Student: The target is IscA, an iron-binding protein of iron-sulfur cluster assembly from Actinomycetes. Its sequence: MLTIEPAAARAIVDLVASEGAAPEGGLRVQALAGSSPEQPMVTVSVSPSATEIDTVFVDEDTAARVFVDQATADVVDGRTLSLEEREPPRFAVR

The binder is a nanobody, numbered sequentially rather than by an antibody scheme. It starts as: QVQLQESGGGLVQAGGSLRLSCAASGSIKHILAMGWYRQAPGKQRELVAAIAQFLPDPYANSVKGRFTISRDNAANTVYLQMNSLKPEDTAVYYCNVQKKPYGGKPEDYWGQGTQVTVSS

Predicted starting complex, target first:
């Protein structure tokens, strides 16, 4: 389970809208090569939709969506997606 | 297809410096991350440093303060400035580009590698 902090959830909604991917789009979190649960290293990008095999995390307050594949789900399990900077948004997995 | 051209490796004395370059060409739209990995004999490939959209630049703990990743304004060349080199930094260094696909998950592209050897 990946926790989405409120500030990150709001930034996701704004970023998805600014890239024209609302309302079904979300932030794709993808494990970099060499990532592990012990050292989670990811990239993020806006995707217009989840794939059929994605795990989708949804923030109940904002409806912000985060899409991960199975390998990434294992890497980020028990972690928190947070916002380090607001403009431009910079995320982190803690 | 993405083509990666690495340069800047070589032999250097401990305490010395090298600067690696990696230029990406070909189908270079939608690059999510560019960076450097390294692999020493008998070890797994590890991330050294990367530049990614919307994220702080990650560095391996063993290189923080000594290595700096940067990117050319043309957006398709990444550099690794390696200072205060140690024998433990000896490895083949690989450029990596992660690209957003037209469907499915991001794709990794790898360079052929450039040898860095740090003598004591």
């Amino acid at each position: 389970m990946l926790t989405i902090e409120p500030a990150a959830a709001r930034a996701i909604v704004d970023l998805v809208a600014s890239e024209g991917a609302a309302p079904e789009g979300g932030l794709r979190v993808q494990a970099l090569a060499g990532s592990s649960p012990e050292q989670p290293m990811v990239t993020v990008s806006v995707s217009p939709s989840a794939t059929e095999i994605d795990t989708v995390f949804v923030d109940e307050d904002t409806a912000a969506r985060v899409f991960v594949d199975q390998a990434t789900a294992d890497v980020v399990d028990g972690r928190t997606l947070s916002l380090e900077e607001r403009e431009p948004p910079r995320f982190a997995v803690r | 297809q993405v083509q990666l051209q690495e340069s800047g490796g070589g032999l250097v004395q401990a305490g010395g410096s090298l600067r690696l370059s990696c230029a990406a060409s070909g189908s270079i739209k939608h690059i999510l991350a560019m960076g450097w990995y390294r692999q020493a004999p008998g070890k797994q490939r590890e991330l050294v440093a990367a530049i990614a959209q919307f994220l702080p630049d990650p560095y391996a703990n063993s290189v923080k303060g000594r290595f700096t990743i940067s990117r050319d304004n043309a957006a398709n060349t990444v550099y690794l400035q390696m200072n205060s080199l140690k024998p433990e930094d000896t490895a083949v260094y690989y450029c990596n580009v992660q690209k957003k696909p037209y469907g499915g998950k991001p794709e990794d592209y790898w360079g052929q590698g450039t040898q860095v050897t740090v003598s004591s």

Which site are we considering?

Tutor: A group of the target's strands, with neighbouring loops and a helix. Every structure and outcome here is computed, and none comes from an assay.

Student: Should I expect tyrosine in place of Phe54, in the binder's CDR2 loop, to boost binding?

Tutor: No, expect essentially no change. Neither version has a reliable placement on the target, so the starting design remains the current lead.

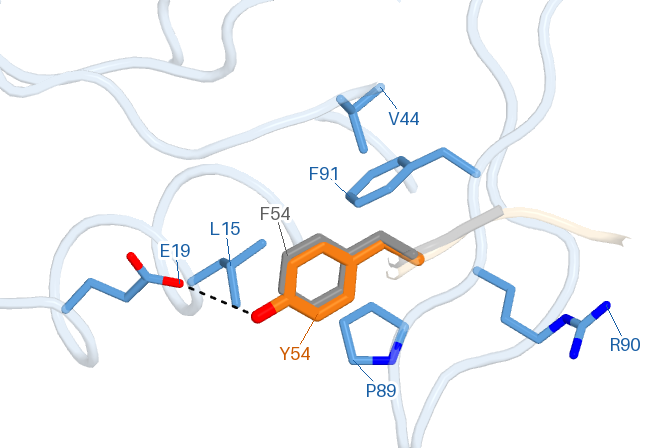
Tyrosine (orange) in place of Phe54 (gray), with target residues including Leu15, Val44 and Phe91 (blue). Throughout, dashed lines are the polar contacts of just the one model drawn; the text counts only contacts that most of the models share.

Student: With proline in place of Phe54, does the binder hold on any differently?

Tutor: Yes, it is predicted to lose hold. Proline restricts the backbone and removes its amide hydrogen, though without a dependable pose the cause is uncertain.

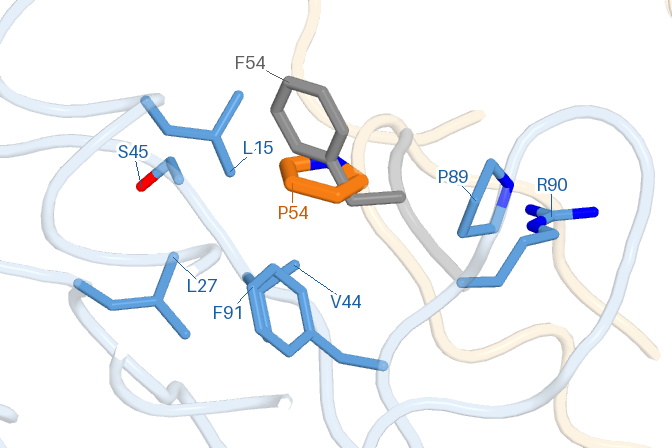
Proline in place of Phe54, with target Leu15, Val44 and Phe91.

Student: Would it bind better or worse with tryptophan in place of Phe54?

Tutor: Neither, the prediction is similar. The larger ring leaves the placement unresolved.

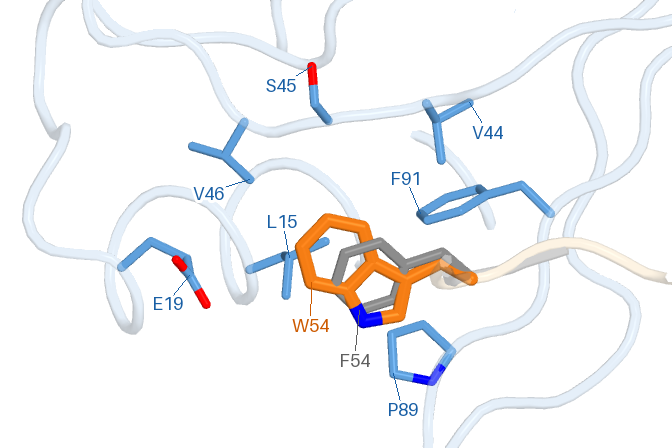
Tryptophan in place of Phe54, with target Leu15, Glu19 and Phe91.

Student: Should I expect a boost from proline in place of Ala33, in CDR1?

Tutor: No, expect a decline. Proline might strain the loop, but there are no trustworthy contacts to consult.

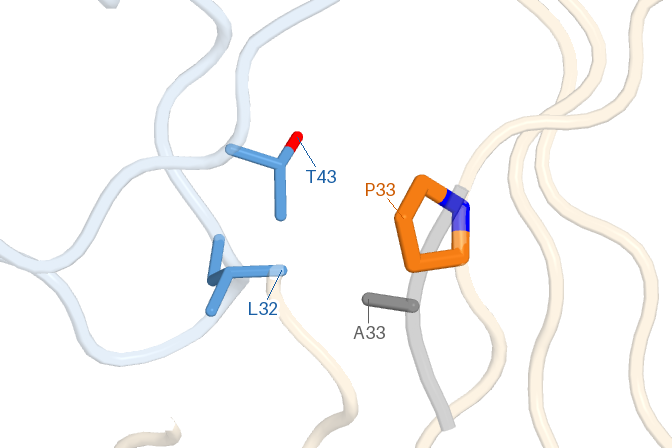
Proline in place of Ala33, with target Leu32 and Thr43.

Student: Does tyrosine in place of Pro106, in CDR3, change the hold?

Tutor: Yes, the predicted hold weakens. A small rigid residue becomes a bulky aromatic one, and neither version docks clearly enough to show why that matters.

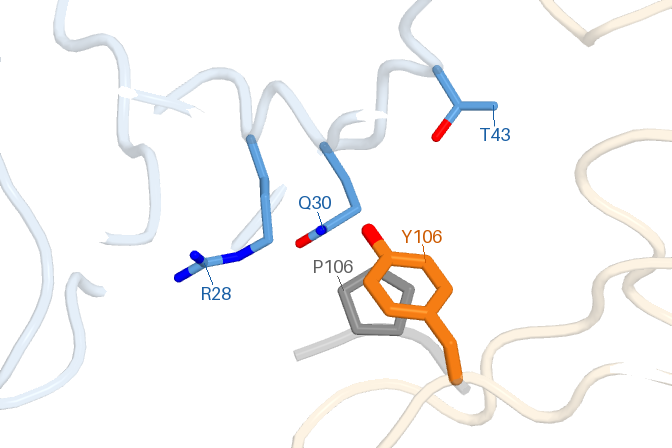
Tyrosine in place of Pro106, with target Arg28, Gln30 and Thr43.

Student: Is binding better or worse with tryptophan in place of Gln53, in CDR2?

Tutor: Worse, by prediction. The ring may be harder to accommodate than flexible glutamine, but the pose remains uncertain.

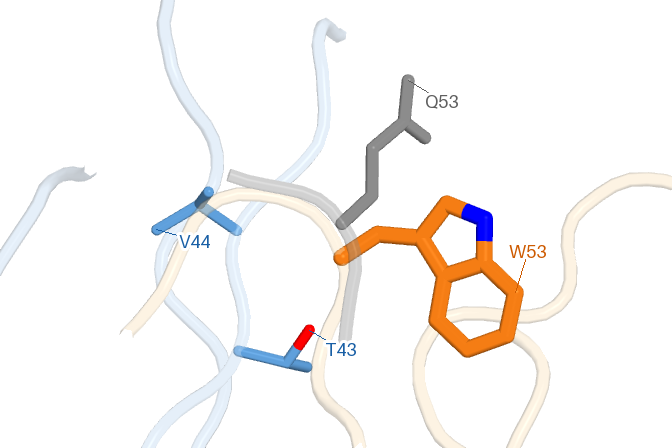
Tryptophan in place of Gln53, with target Thr43 and Val44.

Student: Should aspartate in place of Lys105, with glutamate in place of Pro106, boost binding?

Tutor: No, expect a decline. CDR3 becomes more negative, but no reliable contacts explain the result, and neither substitution can be blamed alone.

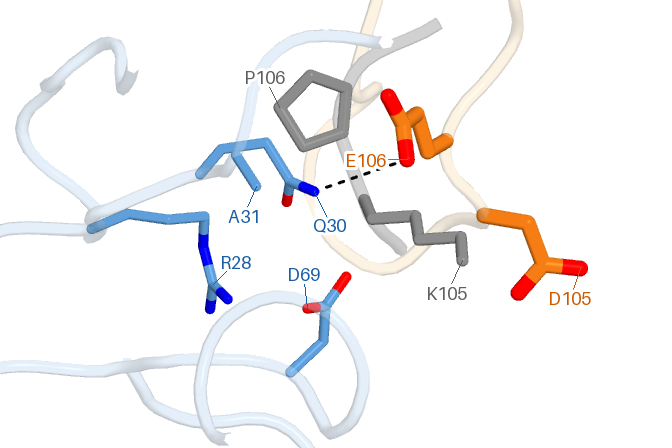
Aspartate in place of Lys105 and glutamate in place of Pro106, with target Arg28, Gln30 and Asp69.

Student: If we put alanine in place of Pro58, in CDR2, does the binder hold on differently?

Tutor: Yes, it is predicted to hold on far better. A well-defined pose appears, with binder Ala58 resting against target Met41. Removing proline may free the backbone so the loop can settle, with binder Phe54 against a hydrophobic patch. This becomes the current lead.

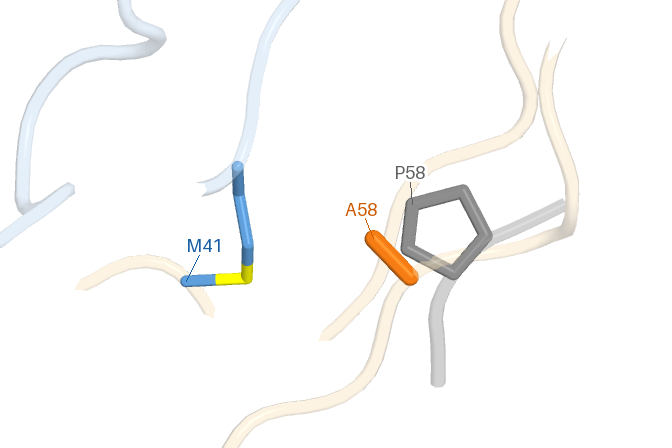
Alanine in place of Pro58, with target Met41.

Student: Would it bind better or worse with lysine in place of Leu32, in CDR1, and glutamate in place of Phe54?

Tutor: Far worse in the prediction, and the defined pose disappears. In the current lead, binder Leu32 touches target Ser45. Binder Phe54 lies against target Leu15, Val44, Pro89 and Phe91, and shares a backbone hydrogen bond with that phenylalanine. Burying new charges could be costly, though this round cannot separate the two.

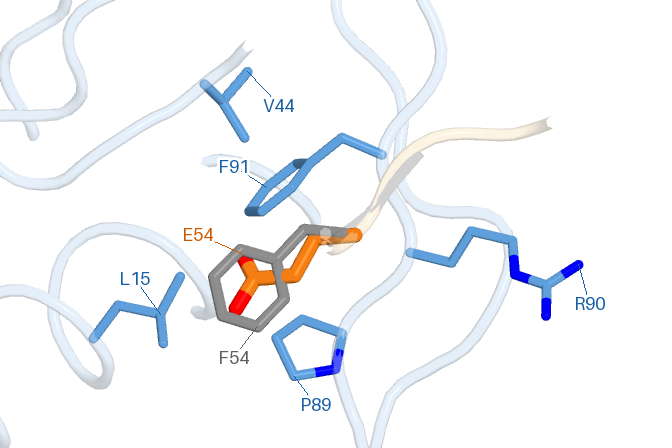
Glutamate in place of Phe54, overlaid on the earlier pose, with target Leu15, Val44 and Phe91.

Student: Should I expect leucine in place of Pro56, in CDR2, to boost binding?

Tutor: No, expect about the same. Proline touches target Arg90, while leucine also reaches target Glu84, Arg86 and Ala92 and bonds backbone to backbone with Phe91. However, binder Lys100 loses its salt bridge to target Glu19, and binder Pro106 leaves target Gln30. Gains and losses may cancel, and the current lead stays.

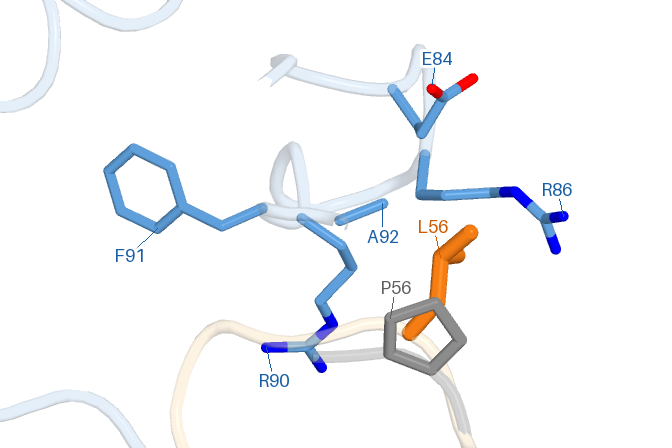
Leucine in place of Pro56, with target Glu84, Arg86, Arg90, Phe91 and Ala92.

Student: Does aspartate in place of Phe54 alter the hold?

Tutor: Yes, the modelled hold drops sharply, leaving no dependable pose. A short, charged side chain probably cannot cover target Leu15, Val44, Pro89 and Phe91 as the ring does.

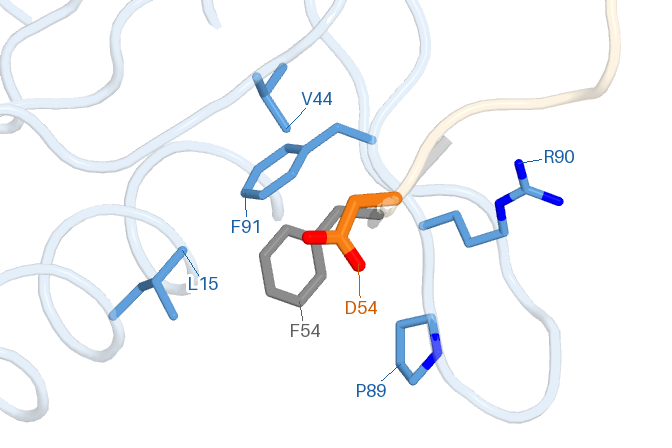
Aspartate in place of Phe54, with target Leu15, Val44, Pro89 and Phe91.

Student: Better or worse with asparagine in place of Ala52, in CDR2?

Tutor: Far worse, the prediction says, with no settled placement. Alanine only grazes target Val42 and Thr43, so there may be little room for a larger, polar group.

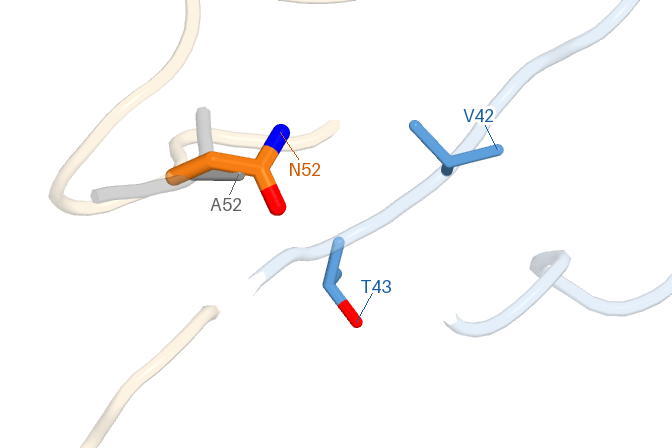
Asparagine in place of Ala52, with target Val42 and Thr43.

Student: Should I expect a boost from arginine in place of Phe54?

Tutor: Yes, a boost is predicted. Arginine gives up packing against target Pro89 and Phe91 but keeps Leu15, Val44 and the backbone bond to Phe91. Binder Pro56 also gains contact with target Ala92. Arginine's long hydrocarbon stem plausibly covers part of the patch, while its positive tip may suit the target's nearby Glu19, which would repel an acid. This becomes the current lead, retaining Ala58.

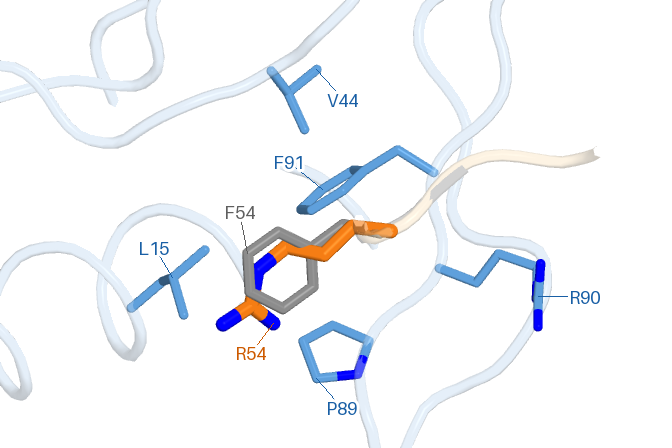
Arginine in place of Phe54, with target Leu15, Val44 and Phe91.

Student: With aspartate in place of Leu55, next along CDR2, does it hold on differently?

Tutor: Yes, it is predicted to lose much of its hold, along with its clear pose. Leucine nestles against target Val42, Thr43, Val44 and Phe91, and its backbone hydrogen-bonds to target Arg90. That largely nonpolar surface probably cannot compensate a carboxylate for shedding water.

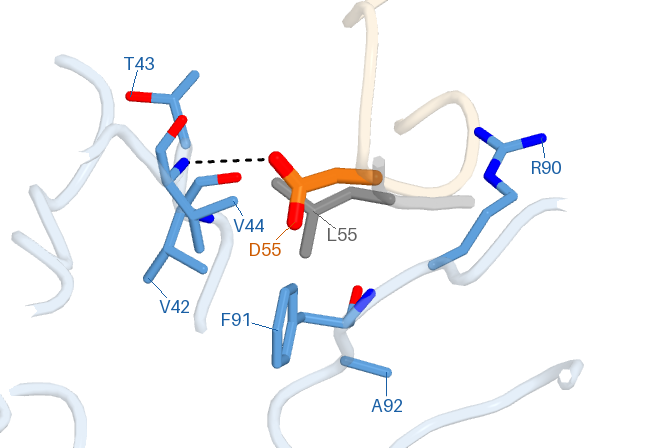
Aspartate in place of Leu55, with target Val42, Thr43, Val44 and Phe91.

Student: Would binding be better or worse with aspartate in place of Arg54 and arginine in place of Lys100, in CDR3?

Tutor: Far worse, as computed, with no reliable pose. Binder Arg54 covers target Leu15 and Val44. Binder Lys100 pairs with target Glu19, touches Ser45 and hydrogen-bonds to the backbone of Val46. Aspartate's earlier result makes it the likelier cause, but arginine at 100 is never tested alone.

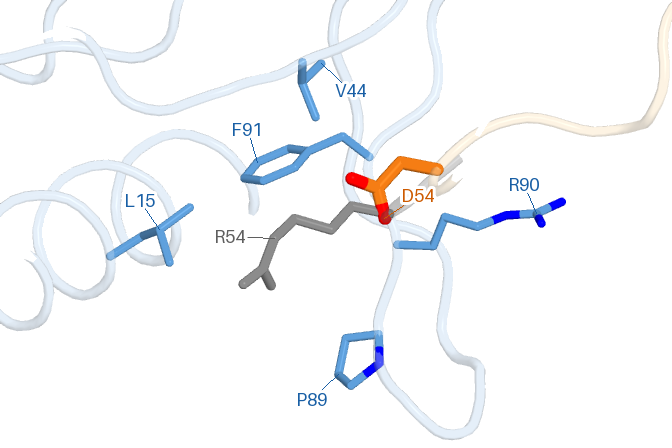
Aspartate in place of Arg54, with target Leu15, Val44 and Phe91.

Student: Should phenylalanine in place of Leu32, with lysine in place of Gly104 in CDR3, boost binding?

Tutor: No, expect a steep decline and an uncertain placement. In the current lead, binder Leu32 sits against target Thr43 and Ser45, and binder Gly104 brushes target Arg28. The ring might crowd the strand, or lysine might repel that arginine, but this round cannot say which.

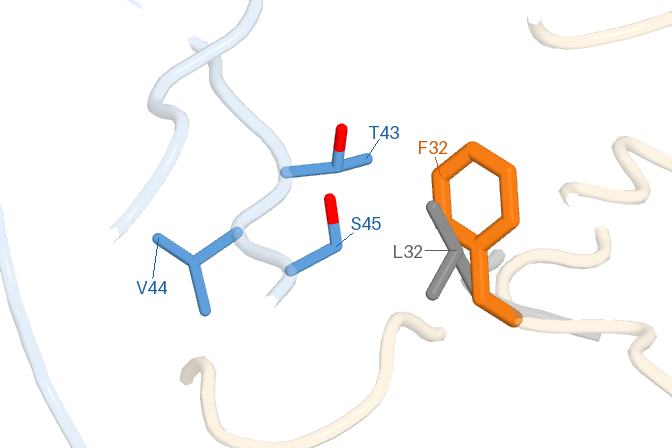
Phenylalanine in place of Leu32, with target Thr43, Val44 and Ser45.

Student: With aspartate in place of Tyr102 and arginine in place of Pro106, both in CDR3, does it hold on differently?

Tutor: Yes, it is predicted to hold on better. Binder position 102 makes no consistent target contact before or after. Arginine at 106 keeps proline's contact with target Gln30 and adds a hydrogen bond to the backbone of target Ala31, while binder Pro101 now meets target Arg28. Meanwhile, binder Lys100 loses its salt bridge to target Glu19, and binder Lys105 loses both packing and a salt bridge with target Asp69. The new contacts may outweigh those losses, but neither substitution earns sole credit. Both join the current lead.

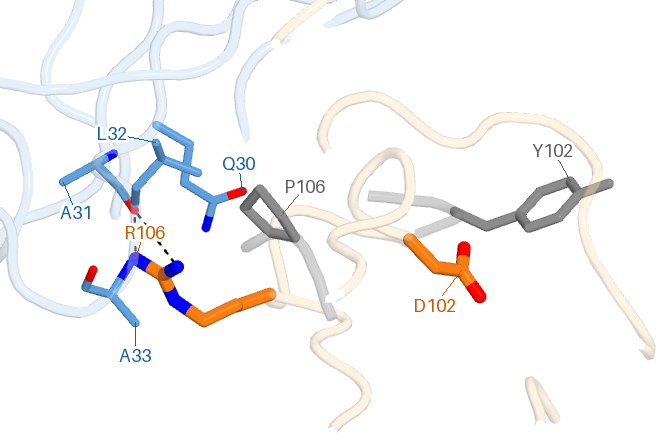
Aspartate in place of Tyr102 and arginine in place of Pro106, with the old binder overlaid on the new pose beside target Gln30, Ala31, Leu32 and Ala33.

Student: Which design comes out best overall?

Tutor: That one, carrying Arg54, Ala58, Asp102 and Arg106. It is predicted to bind far better than the start, with a well-defined interface. Its sequence: QVQLQESGGGLVQAGGSLRLSCAASGSIKHILAMGWYRQAPGKQRELVAAIAQRLPDAYANSVKGRFTISRDNAANTVYLQMNSLKPEDTAVYYCNVQKKPDGGKREDYWGQGTQVTVSS

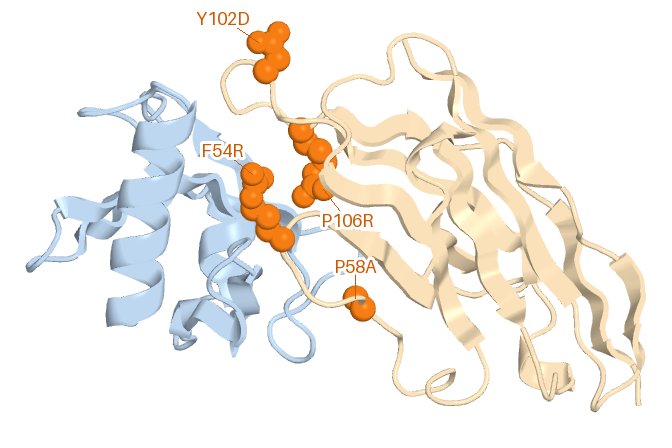
The final complex, with the target pale blue, the binder pale orange and the substituted side chains as orange spheres.

Student: So what does this target want from a binder?

Tutor: The predictions favor a CDR2 that fits against the target's hydrophobic residues. That means alanine rather than proline at 58 against target Met41, nonpolar leucine at 55 against target Val42, Val44 and Phe91, and probably a small residue at 52. At 54 they favor arginine, which covers target Leu15 and Val44, keeps the backbone bond to Phe91 and, in the final model, forms a salt bridge with Glu19.

Around this, the favored design offers hydrogen bonds: binder Gln98 to target Gln30 and Thr43, and binder Tyr37, Lys100 and Arg106 to the target backbone at Ala33, Val46 and Ala31, respectively. Binder Leu32 adds packing against target Thr43 and Ser45, as does binder Leu47 against target Met41.

The predictions argue most clearly against aspartate at 54 or 55 and asparagine at 52. Replacing binder Leu32 also looks risky, though that evidence comes only from paired substitutions.